The target was a Rieske domain-containing protein from Pseudomonadota.

Target sequence: MMKVGEMSELSAEKPLRVSLGSEKILIFLVNGAPVATAARCPHAHGPLHQGELCGTVLTCPWHGWSFDLVTGECEEDPDLLLQRYDVKVDGNDILVSQVPA

Starting antibody Fv, numbered sequentially along each chain: VH: EVQLLESGGGLVQPGGSLRLSCAASGFTINDYMMGWVRQAPGKGLEWVSSIQRYYPITYYADSVKGRFTISRDNSKNTLYLQMNSLRAEDTAVYYCAKAEKGYYGNYFDYWGQGTLVTVSS VL: DIQMTQSPSSLSASVGDRVTITCRASQYIGGSLNWYQQKPGKAPKLLIYSASSLQSGVPSRFSGSGSGTDFTLTISSLQPEDFATYYCQQALILLPTFGQGTKVEIK

In silico complex, binder last:
């Protein structure tokens, strides 16, 4: 696992945009816990950091496609998954696995 | 048959308030993105507000943000637009519209007849 | 904001004419463009979605083309019922914007 950020930087209002090796990922605060996802919508590459989070469901700001951040499932297409990564908190450190979940 | 019927328009003074209603039939309002689009006399179409299907996620044009509130009552299958702090430039016919979600974005496939709001001293 | 500019603002045409209306986006929108028709005193009606997909019940003389920033609505043979105002609308983002409209009038 690789350190990508700190818990003190994380807010309910917007995700952290961080690097995981050569890739950009997002860290959301969902029910008090960090959740790591791909930065781009798998539908059409919309910028998920500008999306709206309601409960566990993130809506992309482009075409409005919705993803459950706990399961990765897409509301509009059951065959489309939002890429997630395993996350661990060690004190104030947010650690993310470079192997997709 | 899909139908949308707006009501609640009328004459109001600047700074006043109105609540528009849009009664939907032939579909379940919660299953679709719903929107309000207005048209000032002799002018083009201007999107005002939308509400996401299933979730209480709302969107507003900058010209109405902070003054207008979109909402729905699923038990009455009805969309609302609460309009506060009305200005002369809010004078328009207000259309209720149902959106379909396409692969390349949403499109307003059904529209109501509109209700006229006139803001005048 | 994504601005949509239609051209021309108005045109005069005869029944049977081929009519072309253009719409330009201020930024790349891919295929995320819709076209609407509005007759005087009536609500808008969807014609074309996703740049080129014809809405159910719309006559085949209507077609849409283009991608990116430049889009065209074509009426292959204008009919009396086609005298109306036409609007494009971007659907790239959940904050939609309309073009200013193109009025098609009888010559």

Every structure and binding outcome described here was predicted by computer, and none was measured.

The first variant carried light L94H in CDR-L3. Light Leu94 had rested against target Pro61 and Gly64 while its backbone hydrogen bonded to the backbone of target Pro61 and Trp62. Predicted binding was greatly reduced, and no reliable model of the complex emerged. A rigid, polar ring may have fitted poorly where the two backbones ran so close together.

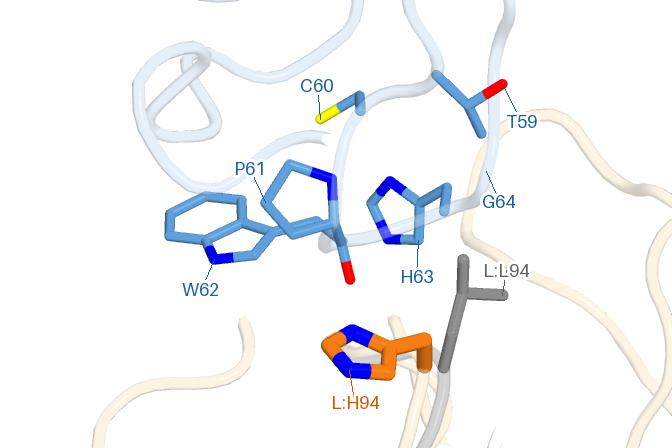
Light L94H beside target Pro61, Trp62 and Gly64, with the old side chain in gray, the new one in orange and target residues in blue. These views use one predicted model apiece and draw its polar contacts as dashes; the text counts only contacts that most of the models share.

Heavy K101I replaced a CDR-H3 lysine that formed a salt bridge with target Glu76 and a hydrogen bond to the backbone of target Gly64. This left predicted binding essentially unchanged, and the mutation was not kept. The isoleucine only grazed the target, and heavy Arg53 lost its salt bridge to target Glu75. However, heavy Arg53 now packed against target Glu76 and the backbone of heavy Gly102 bonded to target Trp65, which may have compensated.

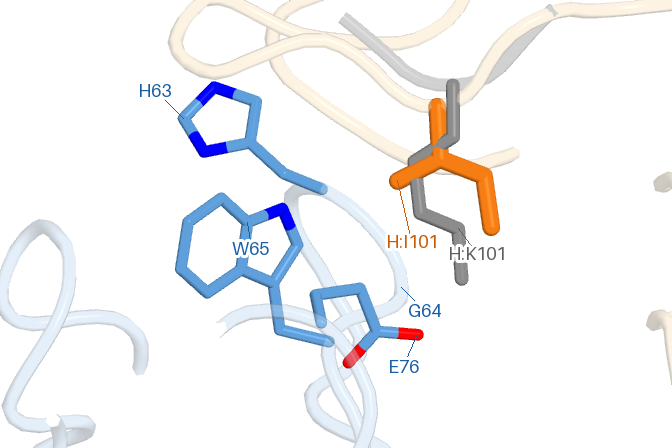
Heavy K101I with target Gly64, Trp65 and Glu76.

Heavy Y54E, at a CDR-H2 tyrosine lying against target Glu75, was paired with light L94G, at the leucine touching target Pro61 and Gly64. Together they sharply reduced predicted binding, leaving the antibody's placement uncertain. Repulsion between glutamates and a loosened CDR-L3 backbone were both plausible causes, but their effects could not be separated.

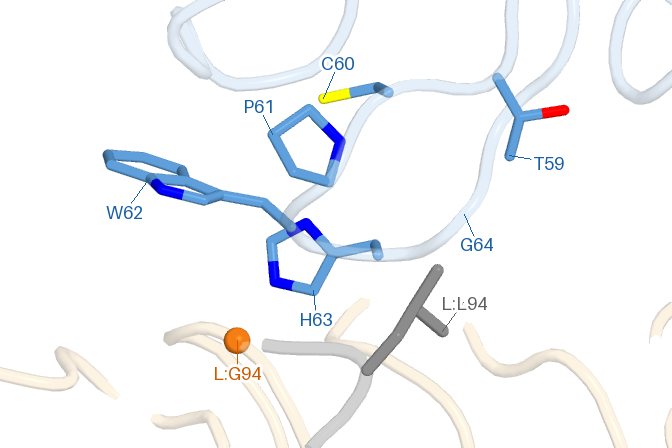
Light L94G near target Pro61 and Gly64, with the variant overlaid on the earlier design's pose.

In CDR-H3, heavy G105Q added a side chain to a glycine that just brushed target His63. A large reduction in predicted binding followed. There was no dependable structure to inspect, but the loop may have needed either the small size of glycine or its backbone freedom.

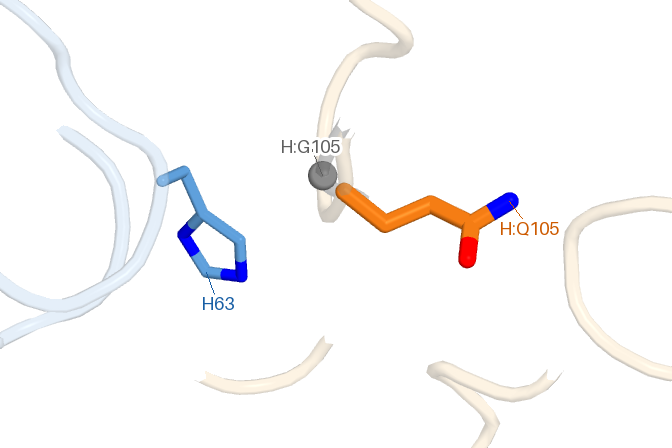
Heavy G105Q next to target His63.

Heavy Y59D changed a CDR-H2 tyrosine in light contact with target Glu52 and Thr59. Predicted binding was again much reduced, and the complex could not be modelled with confidence. Such faint contacts hardly explained the loss, although a new negative charge near target Glu52 could have been repulsive.

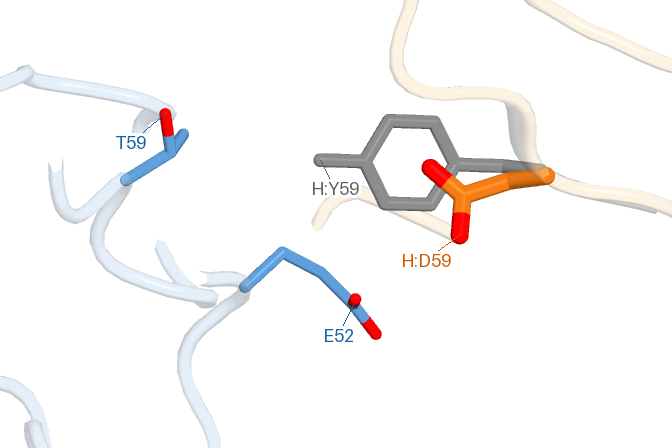
Heavy Y59D near target Glu52 and Thr59, with the variant superimposed on the earlier design's pose.

Light Ser32 in CDR-L1 hydrogen bonded to target His63. Mutating it with S32Y strongly reduced predicted binding and gave no trustworthy arrangement of the complex. Tyrosine also has a hydroxyl, but carries it at the far end of a large ring, probably too far out to make the same bond.

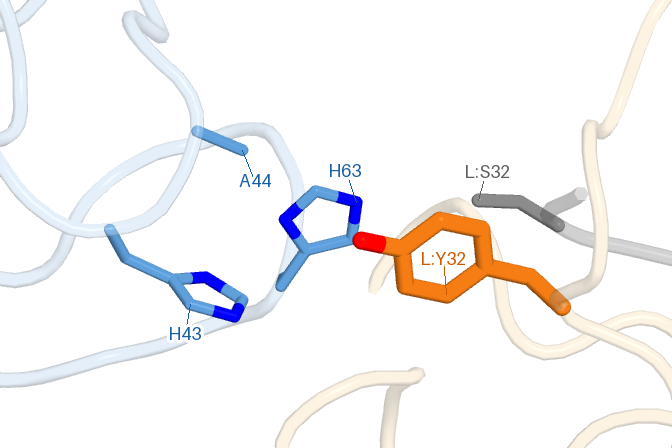
Light S32Y with target His43, Ala44 and His63.

Light L94M exchanged the leucine against target Pro61 and Gly64 for methionine. Predicted binding improved, and this variant replaced the starting design as the current lead. Light Met94 kept the backbone bonds to target Pro61 and Trp62 and the packing on target Gly64, though it no longer packed on target Pro61, and light Leu92 eased away from target Trp62. The contacts did not explain the gain; a flexible, unbranched hydrophobic chain may simply have fitted with less strain.

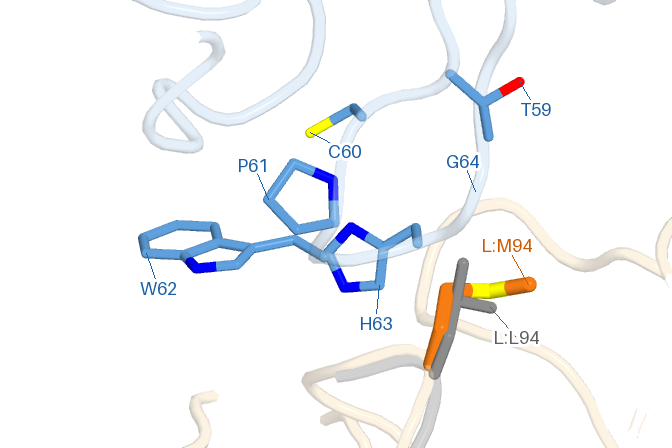
Light L94M alongside target Pro61, Trp62, His63 and Gly64.

The next variant combined heavy Y103S with light M94T. Heavy Tyr103 in CDR-H3 had packed against target His43 and Trp65, with a backbone hydrogen bond to that histidine, while light Met94 had covered target Gly64. Relative to the current lead, predicted binding was severely reduced, with no clear binding mode. Both replacements were shorter and more polar, so lost packing was a likely cause, though neither could be blamed individually.

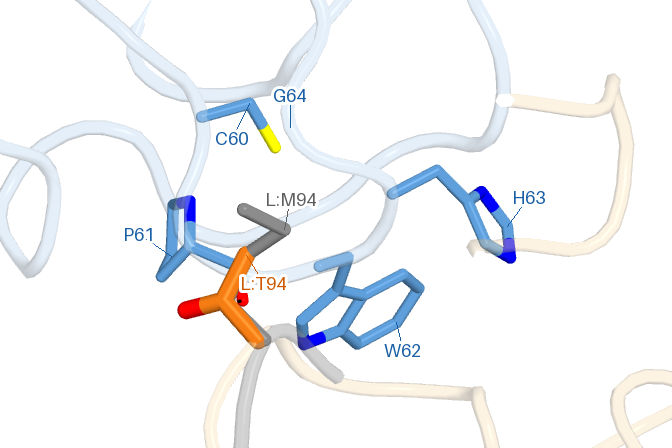
Light M94T beside target Pro61, Trp62 and Gly64.

Heavy R53I removed the CDR-H2 arginine that formed salt bridges with target Glu75 and Glu76, and in the same variant light A91K enlarged a CDR-L3 alanine that skimmed target His63. The pair greatly reduced predicted binding and yielded no reliable structure. Lost charge pairing, crowding by the lysine, or both could have been responsible.

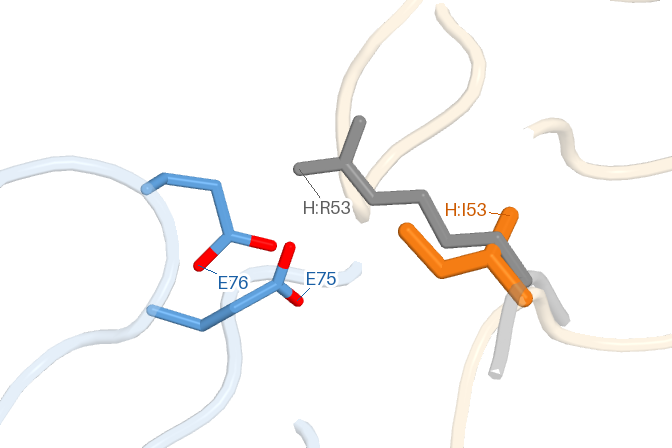
Heavy R53I with target Glu75 and Glu76, the variant being overlaid on the earlier design's pose.

Heavy K101Y replaced the lysine that, in the current lead, paired with target Glu76, bonded to the target Gly64 backbone and leaned on target Trp65. Predicted binding was reduced. The tyrosine scarcely reached target Glu76, and heavy Arg53 lost its salt bridge to target Glu75, although heavy Tyr55 gained a hydrogen bond to that glutamate. Because isoleucine had been tolerated here, a poorly fitting ring seemed a better explanation than the loss of charge alone.

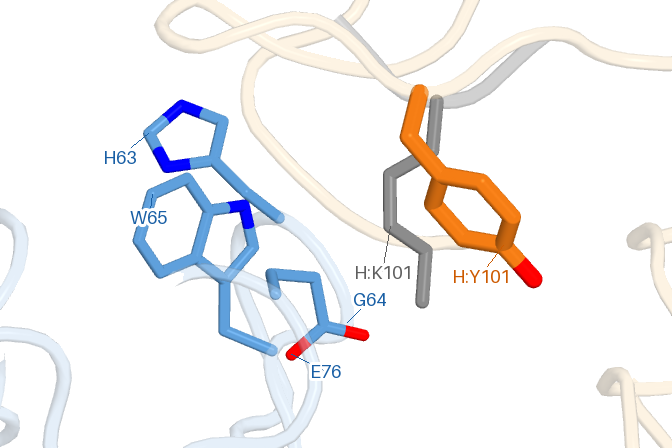
Heavy K101Y among target Gly64, Trp65 and Glu76.

In CDR-H2, heavy Y55R altered a tyrosine that sat against target Cys54 and Val57. The mutation improved predicted binding and joined light L94M in the current lead. Arginine preserved both contacts and added a salt bridge to target Glu75. Heavy Pro56 and Ile57 lost their packing on target Cys54, while light Met94 gained packing on target His63. Arginine probably suited this spot because its aliphatic stem could cover the nonpolar patch while its charged tip reached the neighbouring acid.

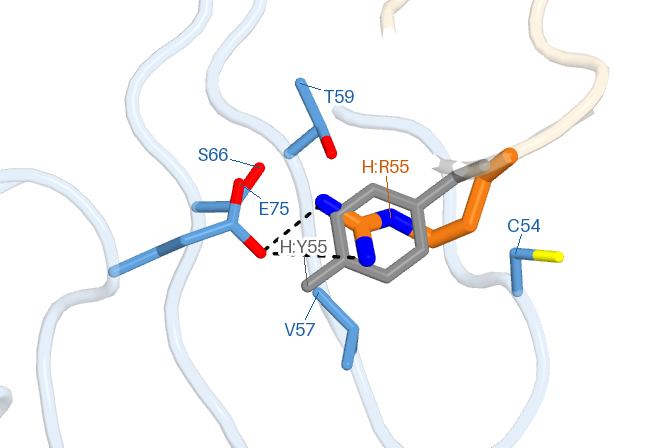
Heavy Y55R with target Cys54, Val57 and Glu75.

Light S32P put proline in place of the serine bonded to target His63. The result was reduced predicted binding. Proline made no consistent contact with the target and had no hydroxyl to offer. Taken with the tyrosine variant, this suggested a preference for a small side chain able to hydrogen bond.

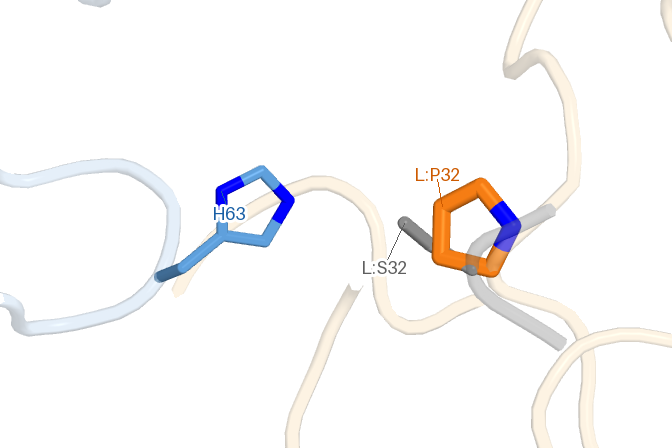
Light S32P near target His63.

Light L92A shortened a CDR-L3 leucine that by now had only glancing contact with target Trp62 and His63. Predicted binding was improved, so the mutation was carried forward. Alanine touched the same residues just as lightly, but packing returned between light Met94 and target Pro61, and between heavy Ile57 and target Cys54. Shedding bulk that contributed little may have let the other residues settle more closely.

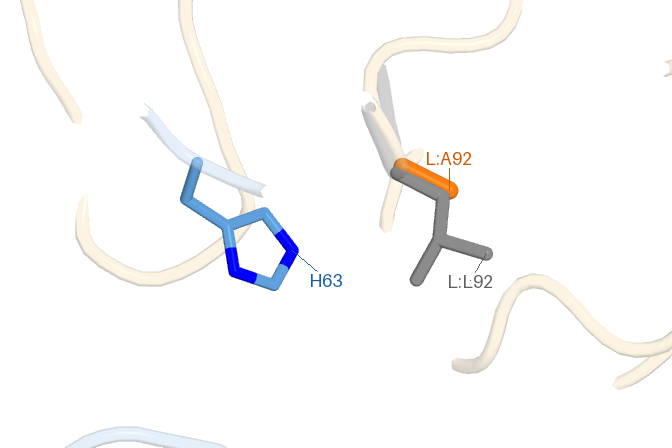
Light L92A beside target His63.

Heavy R53Y and heavy G105L came together, changing the arginine paired with target Glu75 and Glu76 and the glycine at the edge of target His63. This variant showed a steep reduction in predicted binding, and its position on the target was unresolved. Tyrosine could not form the salt bridges, but the earlier glutamine result suggested that a large side chain at heavy position 105 might have been damaging enough alone.

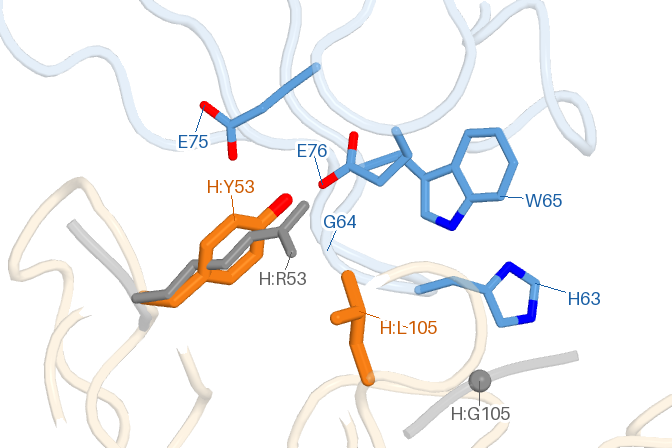
Heavy R53Y and G105L with target His63, Glu75 and Glu76, the variant being superimposed on the earlier design's pose.

Heavy Q52I and heavy I57V both fell in CDR-H2, where Gln52 had hydrogen bonded to the target Gly64 backbone and Ile57 had contacted target Glu52 and Cys54. Predicted binding improved, and both mutations entered the current lead. Heavy Ile52 traded the hydrogen bond for packing against target Thr59, and heavy Val57 retained only the contact with target Glu52. Heavy Tyr59 now also packed on that glutamate, while light Met94 drew back from target His63. A snugger nonpolar fit around target Thr59 may have outweighed the losses, but neither mutation was tested alone.

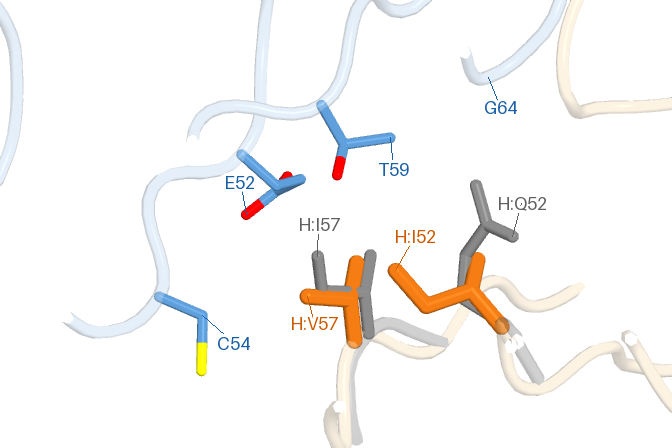
Heavy Q52I and I57V with target Glu52, Cys54, Thr59 and Gly64.

Heavy Y104P changed a CDR-H3 tyrosine that made only marginal contact with target His63. It reduced predicted binding. The proline and light Met94 both packed on that histidine, and heavy Asn106 bonded to its backbone. However, heavy Tyr103 lost its backbone hydrogen bond to target His43, and heavy Tyr59 its packing on target Glu52. Proline probably reshaped the loop at a cost the new contacts did not repay.

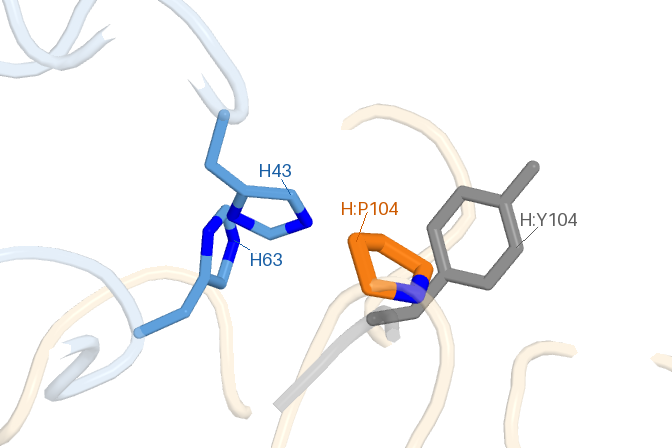
Heavy Y104P with target His43 and His63.

Heavy R55W replaced the arginine that lay across target Cys54 and Val57 and paired with target Glu75. Predicted binding was heavily reduced. Tryptophan still touched target Val57 but no longer packed on target Cys54, and it offered target Glu75 a hydrogen bond in place of the salt bridge. Like the original tyrosine, a neutral aromatic seemed less suited to this site than a flexible, positive side chain.

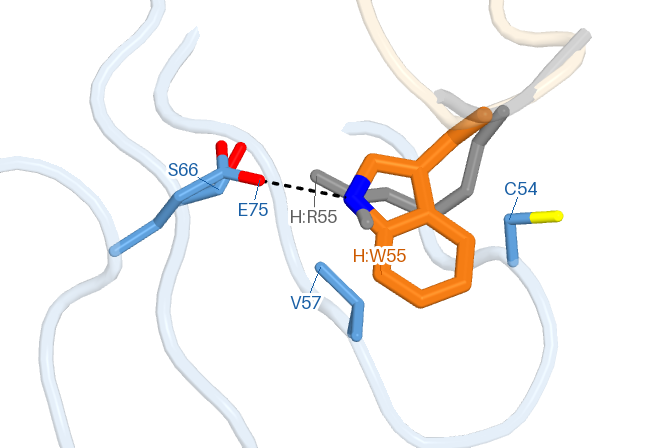
Heavy R55W beside target Cys54, Val57 and Glu75.

Heavy R55K, at the same arginine contacting target Cys54, Val57 and Glu75, was combined with heavy Y104G, at the tyrosine grazing target His63. The reduction in predicted binding was large. Yet lysine kept the packing and the salt bridge, glycine still brushed target His63, and heavy Asn106 gained a bond to that histidine's backbone, so the contacts did not account for the result. Heavy Tyr104 may have supported the shape of CDR-H3, which would fit the proline result, but a cost from the lysine could not be excluded.

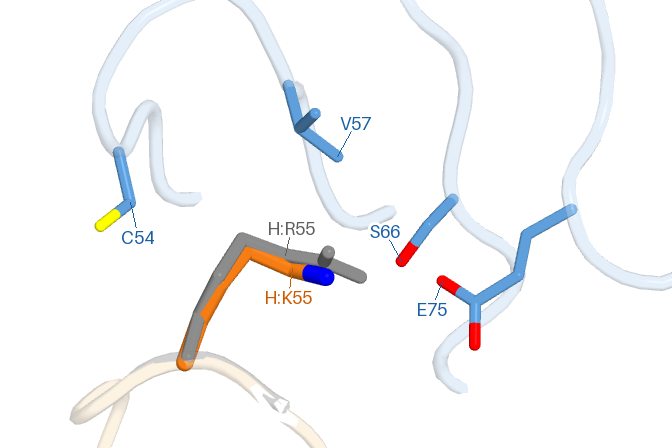
Heavy R55K near target Cys54, Val57 and Glu75.

The best design overall carried heavy Q52I, Y55R and I57V with light L92A and L94M. Its predicted binding was greatly improved over the starting design, and its interface was modelled with confidence.

Final sequence: VH: EVQLLESGGGLVQPGGSLRLSCAASGFTINDYMMGWVRQAPGKGLEWVSSIIRYRPVTYYADSVKGRFTISRDNSKNTLYLQMNSLRAEDTAVYYCAKAEKGYYGNYFDYWGQGTLVTVSS VL: DIQMTQSPSSLSASVGDRVTITCRASQYIGGSLNWYQQKPGKAPKLLIYSASSLQSGVPSRFSGSGSGTDFTLTISSLQPEDFATYYCQQAAIMLPTFGQGTKVEIK

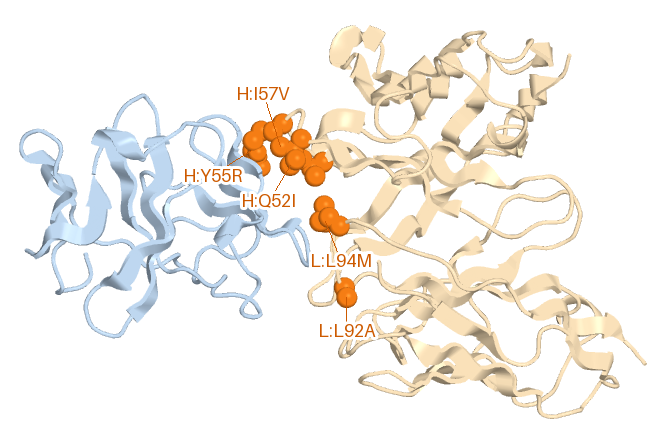
The whole final complex, with the target in pale blue, the binder in pale orange and side chains that differ from the start as orange spheres.

Taken together, the predictions favored positive side chains facing target Glu75 and Glu76. The clearest case was heavy Arg55, which also covered target Cys54 and Val57. Heavy Arg53 paired with both acids but was only ever mutated alongside another residue, and heavy Lys101 could give way to isoleucine, though not to tyrosine. Near target Thr59 and Glu52, the models preferred the aliphatic pair of heavy Ile52 and Val57, with tyrosine retained at heavy position 59.

Along the target stretch from Pro61 to Gly64, they favored a flexible hydrophobic methionine at light position 94 with its backbone bonds intact, a small alanine at light 92 and a hydrogen-bonding serine at light 32. Heavy Tyr103 supplied aromatic packing against target His43 and Trp65, and its neighbours Tyr104 and Gly105 were best left alone despite touching little. The changes to avoid, by these predictions, were aromatic rings at heavy 55 and 101 or light 32 and 94, negative charge near the target's glutamates, bulk at heavy 105, and proline at light 32 or heavy 104.